Student: A lone tyrosine is the only aromatic residue at this helical site on Csm2, a type III-A CRISPR-associated protein from Nostocales. The target sequence is: MNKQDDGQNLQSKPVPKKIITSQASFEPQINENISTRMVKKIDKLSALKEYKTRDLVEDSEELGRELSKKLKTTQIRKFLDAVNRLKAQLADKGFTEEIKSELILLRPKLAYAAARQPGSMDSLQQVLEAAIKKVEDDPDNFKRFVQLIESIIAYHKASGGREQ

The starting minibinder, 81 residues long, is: NISEERREELEEAIEELEEQIEKYEKAMNFMEEALEEVKKEDPNGNPRIQAEMKELEEDFEELVEFKKEYEEAVEKIEEKL

Predicted complex (target, then binder):
Amino acid sequence: MNKQDDGQNLQSKPVPKKIITSQASFEPQINENISTRMVKKIDKLSALKEYKTRDLVEDSEELGRELSKKLKTTQIRKFLDAVNRLKAQLADKGFTEEIKSELILLRPKLAYAAARQPGSMDSLQQVLEAAIKKVEDDPDNFKRFVQLIESIIAYHKASGGREQ
Amino acid sequence: NISEERREELEEAIEELEEQIEKYEKAMNFMEEALEEVKKEDPNGNPRIQAEMKELEEDFEELVEFKKEYEEAVEKIEEKL
């Protein structure tokens, strides 16, 4: 039984860096990342409008700061533009079926972005997915969702999330 | 002996590719569910919604192609093991 190992090259394309296996032995006080904490908080809400404004702003600042390290502004602007269009529609026509359909479609757009930008969009996708589930059929929940995504993007930009 | 270090490198590459394949599959499943839900919620065929659904269908087909490319890369690496 000869091992026929021709040593053929594999694809010489760049590959992602591997992950270190270190366990957090000295971090019992360093808890979950901000996206996980926000998802848990949002999941416990009976309605998104119950997301307290102080918490929303503080959480969004922390998440935006984390996102600025990995995510370019151009990746986020597409979603801000979509949300701004829906804000205008809400103000003009109320909480229409078009807004509800657009929210449903926002979810797969976020999932696509996360799949194409692994490690950078995941946190944003997880938080916004949890929030969209809590909008349901209530325009006040939708307004809070708009506040949430606006705050996250504002702090991302303020933390140096430039197009580079 | 020489192949031990290279085998480990190839196995790590496979693991990374398979993780990405899983992400593509999850996104594709999410897209199919959302598109199906919107068809039920948009009985009048709103032109803006229909245009966005078409864009998502194109994104879905793009993920199918990327997933296929990753699967082929895994197969090629496995042939060297």

How does it meet that tyrosine?

Tutor: Both binder helices reach the tyrosine, target Y112. They also cover a nonpolar strip of target I104, L105, P108, A111 and A115, which has charged residues along its edges. Every structure and binding effect here is computed, with nothing measured.

Student: Each trial alters the parent sequence, meaning the best design so far. The first makes two binder substitutions, A13→L and D59→Q. A13 has no lasting target contact, while D59 lies against target Y112. What happens?

Tutor: The modelled interaction gets stronger, and both substitutions join the parent sequence. L13 stays clear of the interface, and Q59 still rests on Y112. A neutral amide may suit the ring better than a charge does, though neither substitution is tested alone.

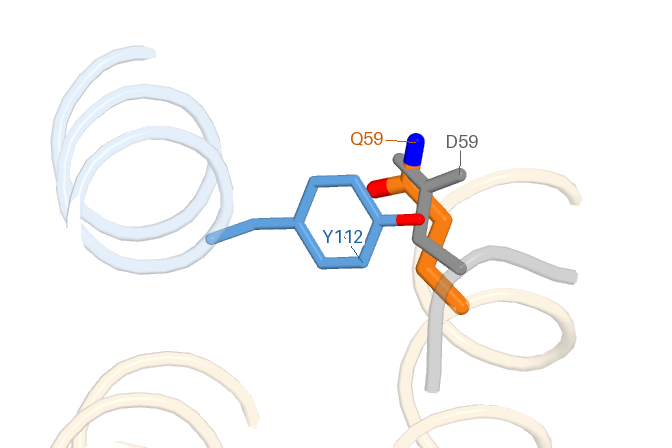
D59→Q beside target Y112, with the old side chain gray, the new one orange and target residues blue. Dashes in these pictures mark polar contacts in a single prediction; only those that persist from model to model count as bonds in the text.

Student: Binder F66 leans on target R116. What does F66→D do?

Tutor: The modelled interaction is about the same, so the parent sequence stands. D66 only grazes R116, which suggests that the aromatic contact contributes little.

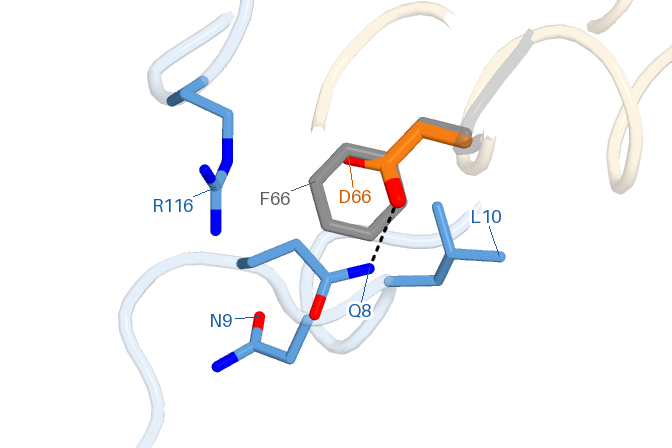
F66→D with target Q8, N9, L10 and R116, the old binder laid onto the new pose.

Student: Next come V38→I, E41→W, E52→R and E62→D. V38 touches target S101, I104 and L105, and E41 sits near target E97. E52 forms salt bridges with target R85 and K109, close to E102, while E62 bonds to target Y112 and R116.

Tutor: Together they make the modelled interaction much weaker. I38 keeps its neighbours, and W41 meets target K100 and I104. R52 pairs with E102 but faces the positive R85, and D62 holds Y112 without R116. The lost salt bridges may matter, but the blame cannot be divided.

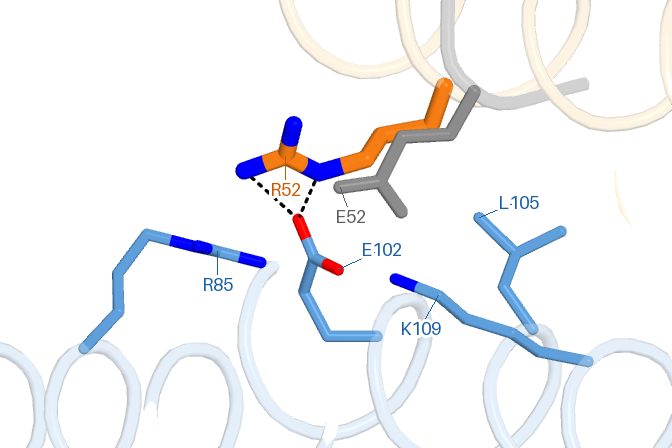
E52→R among target R85, E102, L105 and K109.

Student: What about Q20→S, K23→Q, Y24→M and E52→N? Q20 hydrogen-bonds to the backbone of target A115, Y24 rests on that alanine, K23 pairs with target D122, and E52 bridges R85 and K109.

Tutor: The modelled interaction gets weaker. S20 and M24 hardly reach the target, while Q23 and N52 trade salt bridges for hydrogen bonds to target D122 and E102, respectively. Looser packing and lost charge pairs could both contribute.

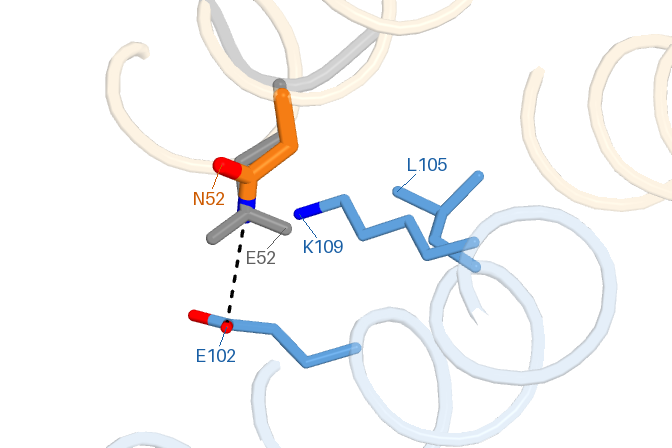
E52→N with target E102, L105 and K109, the old binder laid onto the new pose.

Student: In the binder's first helix, F30 contacts target A111 and E129. How does F30→L fare?

Tutor: It gives a stronger modelled interaction and is carried forward. L30 settles against target P108. Leucine probably fits the nonpolar strip better than a bulky ring extending toward a glutamate.

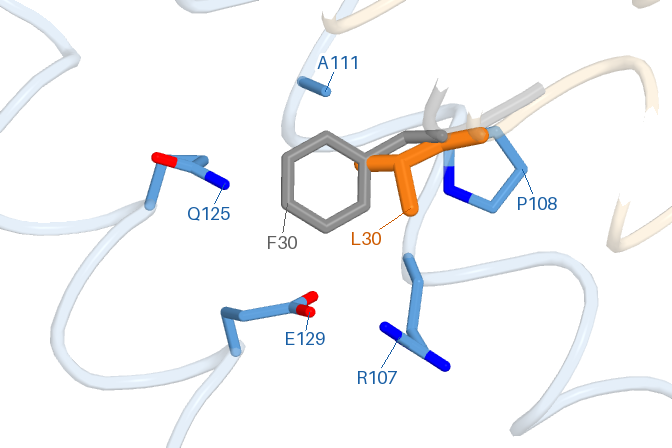
F30→L with target R107, P108, A111, Q125 and E129.

Student: And K23→Q with M53→F? K23 has its bridge to target D122, and M53 lies on target L105.

Tutor: Here the modelled interaction weakens. Q23 only brushes the target, and F53 has no lasting contact. Binder E33 and E37 gain bridges to target R107, apparently too little to offset the losses.

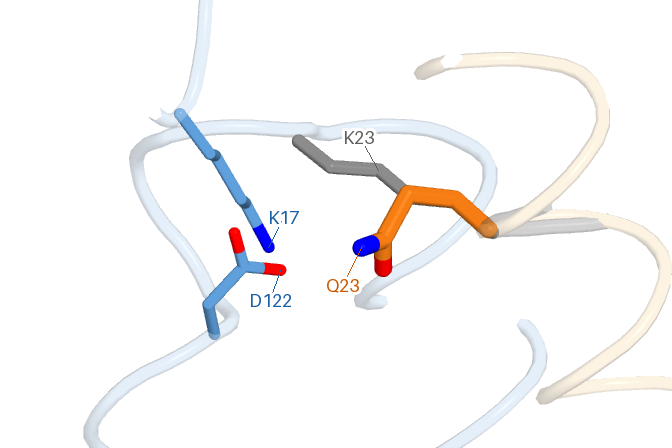
K23→Q with target K17 and D122, the old binder laid onto the new pose.

Student: Binder A34 sits over target I104 and P108, and Q59 against Y112. What follows from A34→L and Q59→L?

Tutor: A weaker modelled interaction. Both leucines keep those contacts, and L34 adds target R107, but binder L30, V38 and I49 lose their hold on target P108, S101 and L105, respectively. Extra bulk at 34 may wedge the surfaces apart, although L59 could share the blame.

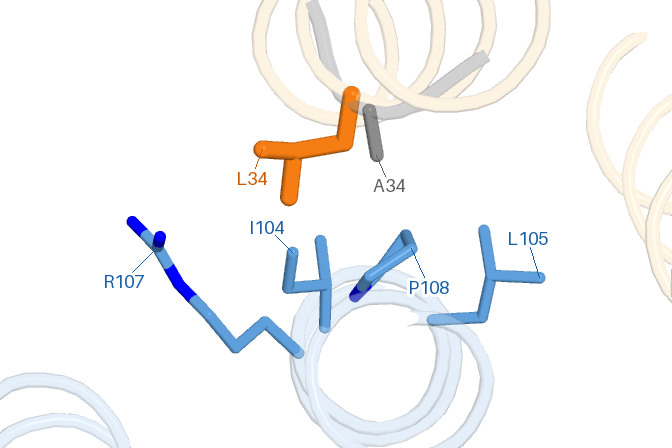
A34→L with target I104, L105, R107 and P108.

Student: Suppose F66→D, at the target R116 contact, comes with R6→Q, which lies outside the interface.

Tutor: The modelled interaction is essentially unchanged, and neither is kept. Q6 remains away from the target. D66 now forms a salt bridge with R116, but an exposed charge pair may scarcely repay the cost of shedding water.

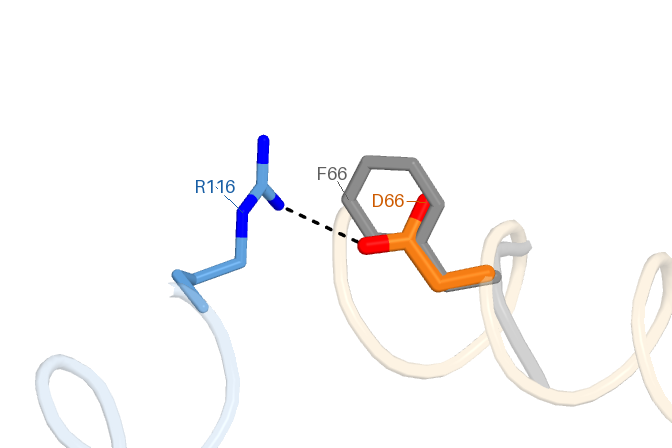
F66→D beside target R116, the old binder laid onto the new pose.

Student: Then there are E16→F, A34→S, E41→M and P43→M. E16 and the loop residue P43 lack steady target contacts. A34 touches target I104 and P108, and E41 is near the like-charged target E97.

Tutor: The modelled interaction gets stronger, and all four enter the parent sequence. M41 lies across target K100, S101 and I104, and M43 reaches S101. S34 keeps alanine's contacts, while F16 finds none. Replacing a repulsion with packing is a plausible reason, but no single substitution can claim the gain.

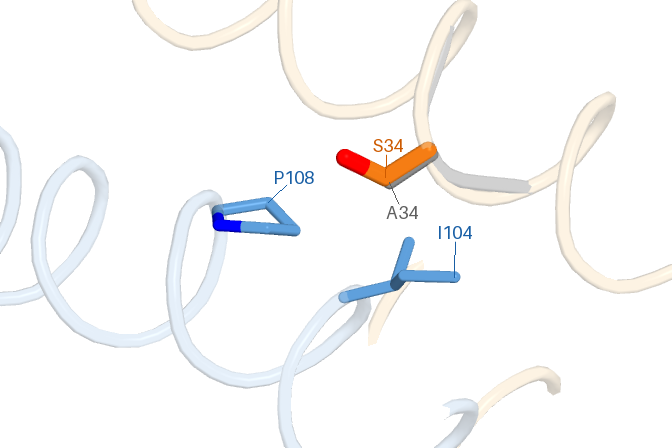
A34→S with target I104 and P108, the old binder laid onto the new pose.

Student: What of A27→V and E52→D? A27 rests on target A111, and E52 bridges target R85 and K109.

Tutor: Little changes in the modelled interaction, so the parent sequence stays. V27 adds target Y112, while the shorter D52 bridges only K109. Binder K23 also loses its bonds to the target, so gains and losses may cancel.

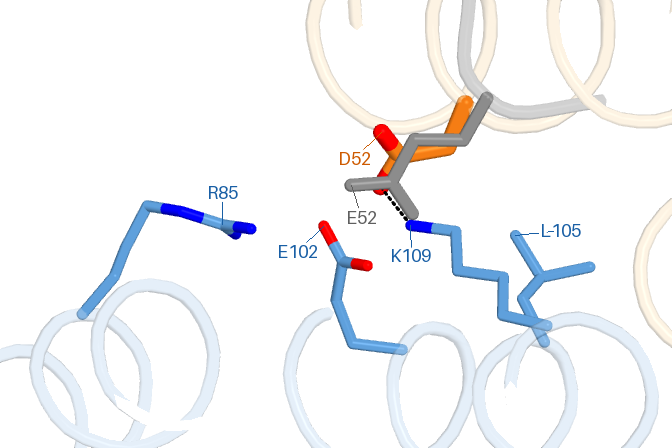
E52→D among target R85, E102, L105 and K109.

Student: Binder L13 has no lasting contact, and L35 just skims target L105. How do L13→V and L35→A compare?

Tutor: The modelled interaction holds level, and they are not adopted. Neither new residue touches the target steadily, as might be expected of peripheral positions, though binder L56 loses some packing.

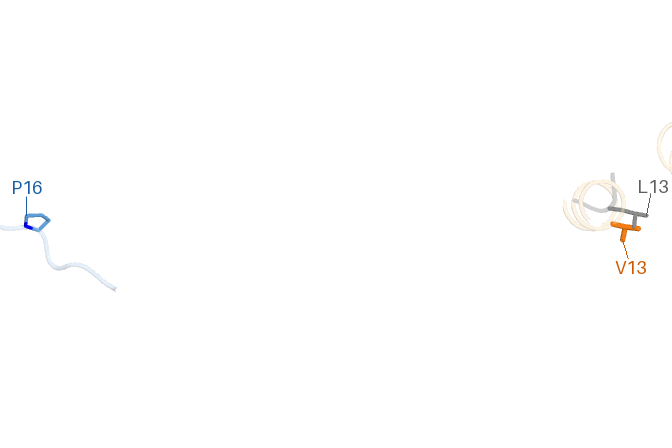
L13→V with target P16.

Student: Consider Q20→E, A27→G, E55→D and E62→T. Q20 now grazes target P118, A27 sits on target A111, E55 is off the interface, and E62 both touches and hydrogen-bonds to target Y112.

Tutor: The modelled interaction gets far weaker. E20 and D55 behave like their predecessors, but G27 scarcely reaches A111, and T62 touches Y112 without the hydrogen bond. Glycine, aspartate and threonine also favor helices less than the residues they replace, which may add to the cost.

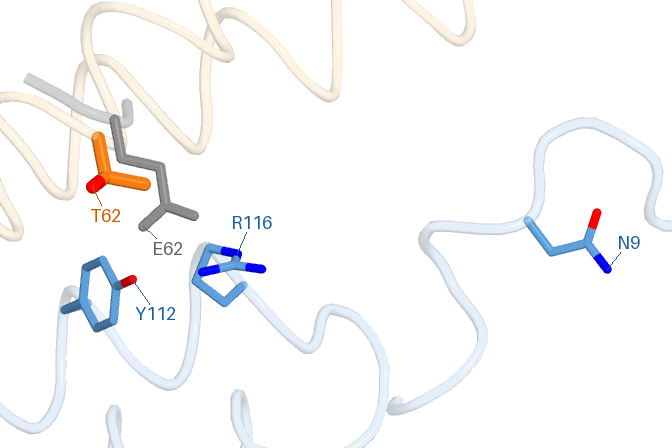
E62→T with target N9, Y112 and R116.

Student: Binder L63 also lies against target Y112. What does L63→R do alone?

Tutor: It makes the modelled interaction weaker. R63 still meets Y112, but binder M31 and E62 lose their packing against the ring. A long, charged side chain probably disturbs the close fit around the tyrosine.

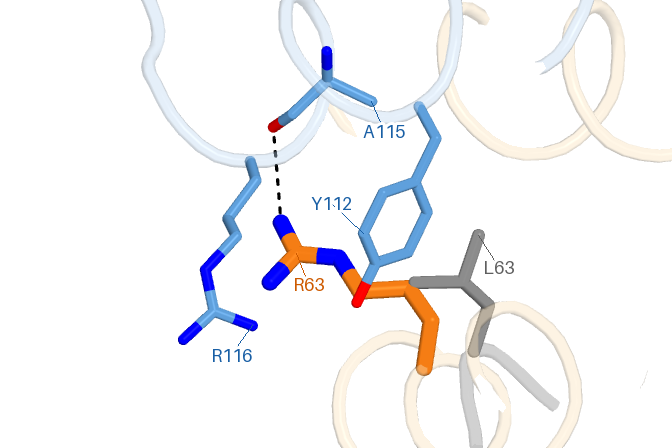
L63→R with target Y112, A115 and R116.

Student: How about M41→R, E52→I, E55→R and L56→Y? M41 covers target K100, S101 and I104, E52 has its salt bridges, E55 is free, and L56 touches target L105, P108 and K109.

Tutor: The modelled interaction becomes much weaker, and the binder shifts. R41 pairs with target E97 and D137, R55 stays free, and Y56 keeps leucine's partners. I52 meets target E102 and L105 but cannot form bridges. A nonpolar residue among charges, or added bulk at 56, may be responsible.

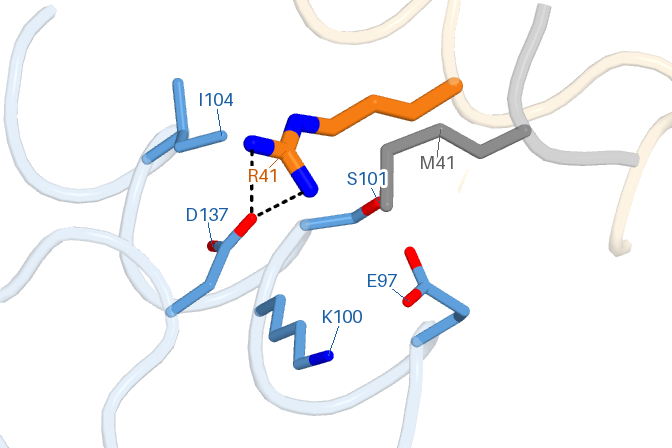
M41→R with target E97, K100, S101, I104 and D137.

Student: And M41→K by itself, on that same patch of target K100, S101 and I104?

Tutor: The modelled interaction stays about as strong, and M41 is retained. K41 touches I104 and pairs with target E97. Lysine's long chain and positive tip seem a fair exchange for methionine's broader packing.

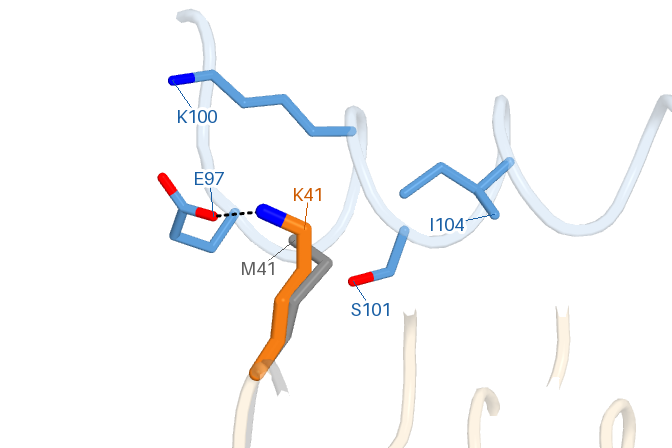
M41→K with target E97, K100, S101 and I104.

Student: Take L35→Y, I49→P, E52→R and Y70→M. L35 skims target L105, I49 contacts target E98, S101, E102 and L105, E52 bridges R85 and K109, and Y70 has no steady partner.

Tutor: There is no clear change in the modelled interaction, and the parent sequence stands. The binder shifts, with P49 keeping most of isoleucine's contacts and R52 pairing with E102, while Y35 and M70 stay peripheral. The contacts do not explain this tolerance, but evidently E52→R does not always bring a predicted loss.

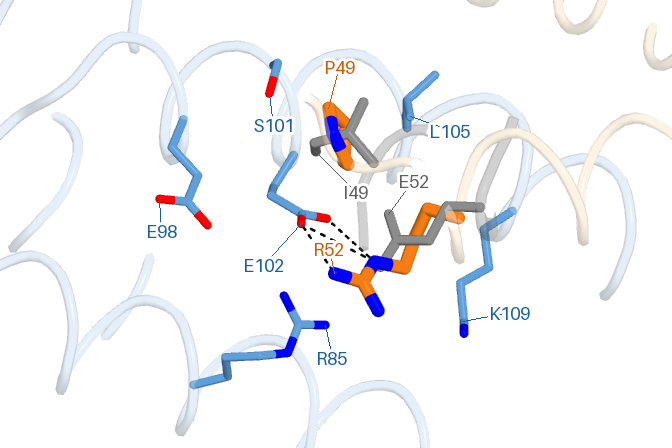
I49→P and E52→R with target R85, E98, S101, E102, L105 and K109.

Student: What happens with Y24→P, M31→I, S34→A and M41→E? On the target, Y24 touches A115, M31 spans P108 and Y112, S34 meets I104 and P108, and M41 covers the patch around S101.

Tutor: They leave the modelled interaction weaker. P24 hardly reaches A115, I31 loses Y112, and A34 keeps serine's contacts. E41 gives up packing and faces target E97 again. That repulsion, the lost contacts and a proline within the helix are all plausible causes.

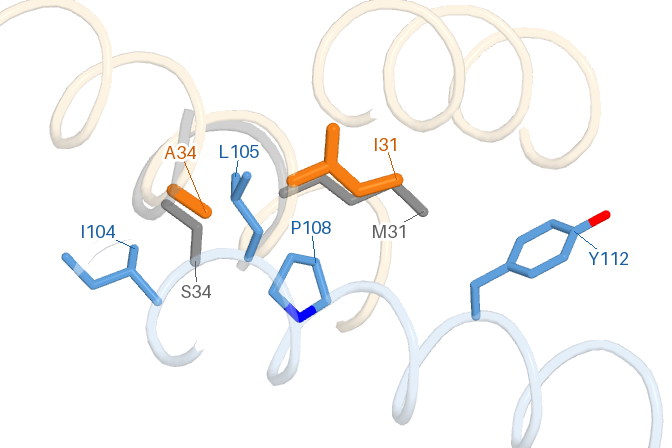
S34→A and M31→I with target I104, L105, P108 and Y112.

Student: And L13→Y, K23→G, S34→E and E55→P? L13 and E55 are off the interface, K23 bonds to target D122 and the A114 backbone, and S34 sits over target I104 and P108.

Tutor: The modelled interaction gets far weaker. E34 gains a bridge to target R107, but G23 loses both of lysine's bonds. Y13 and P55 make no lasting contact. Glycine in one helix and proline in the other may also destabilize the binder.

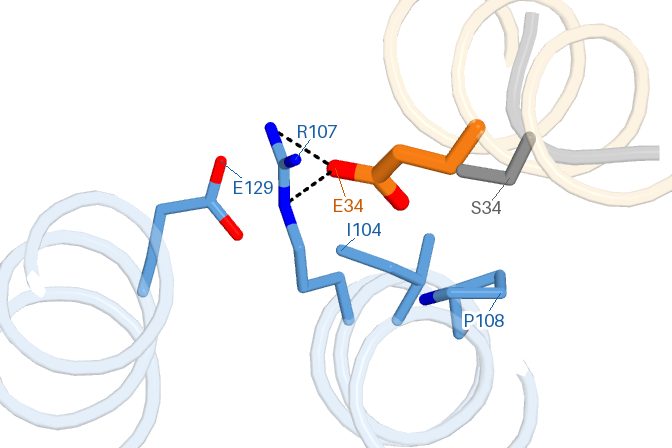
S34→E with target I104, R107, P108 and E129.

Student: Which design is best overall?

Tutor: The one carrying A13→L, E16→F, F30→L, A34→S, E41→M, P43→M and D59→Q. Its modelled interaction is far stronger than the starting design's, and its interface is predicted with confidence. Its sequence is: NISEERREELEELIEFLEEQIEKYEKAMNLMEESLEEVKKMDMNGNPRIQAEMKELEEQFEELVEFKKEYEEAVEKIEEKL

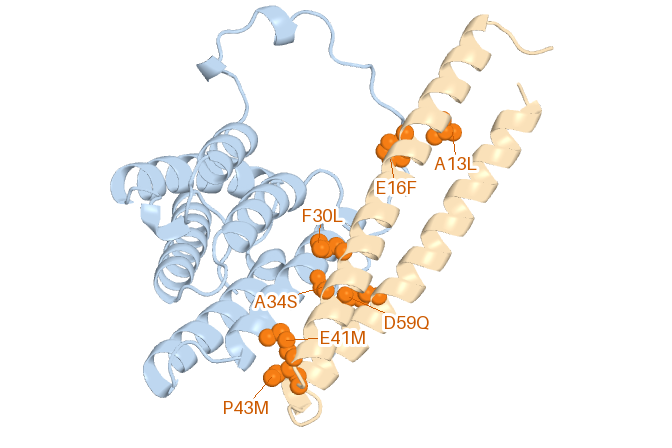
The whole final complex, with the target pale blue, the binder pale orange and side chains that differ from the start as orange spheres.

Student: So what does this target want from a binder?

Tutor: The predictions favor moderate nonpolar side chains along the target's strip, supplied by binder L30, M31, V38, I49, M53 and L56, with small residues at 27 and 34. Around target Y112 they favor leucine at 63, a hydrogen-bonding glutamate at 62 and perhaps glutamine at 59. Near target E97, binder position 41 accepts methionine or lysine. At the charged edges, binder K23 and an acid at 52 are reasonable defaults, although their bridges are sometimes lost without a predicted penalty, and position 66 is tolerant.

The predictions disfavor phenylalanine at 30 and arginine at 63, each compared in isolation. With less certainty, because the substitutions come in groups, they also argue against bulk at 34, glutamate at 41, and glycine or proline in the middle of either helix.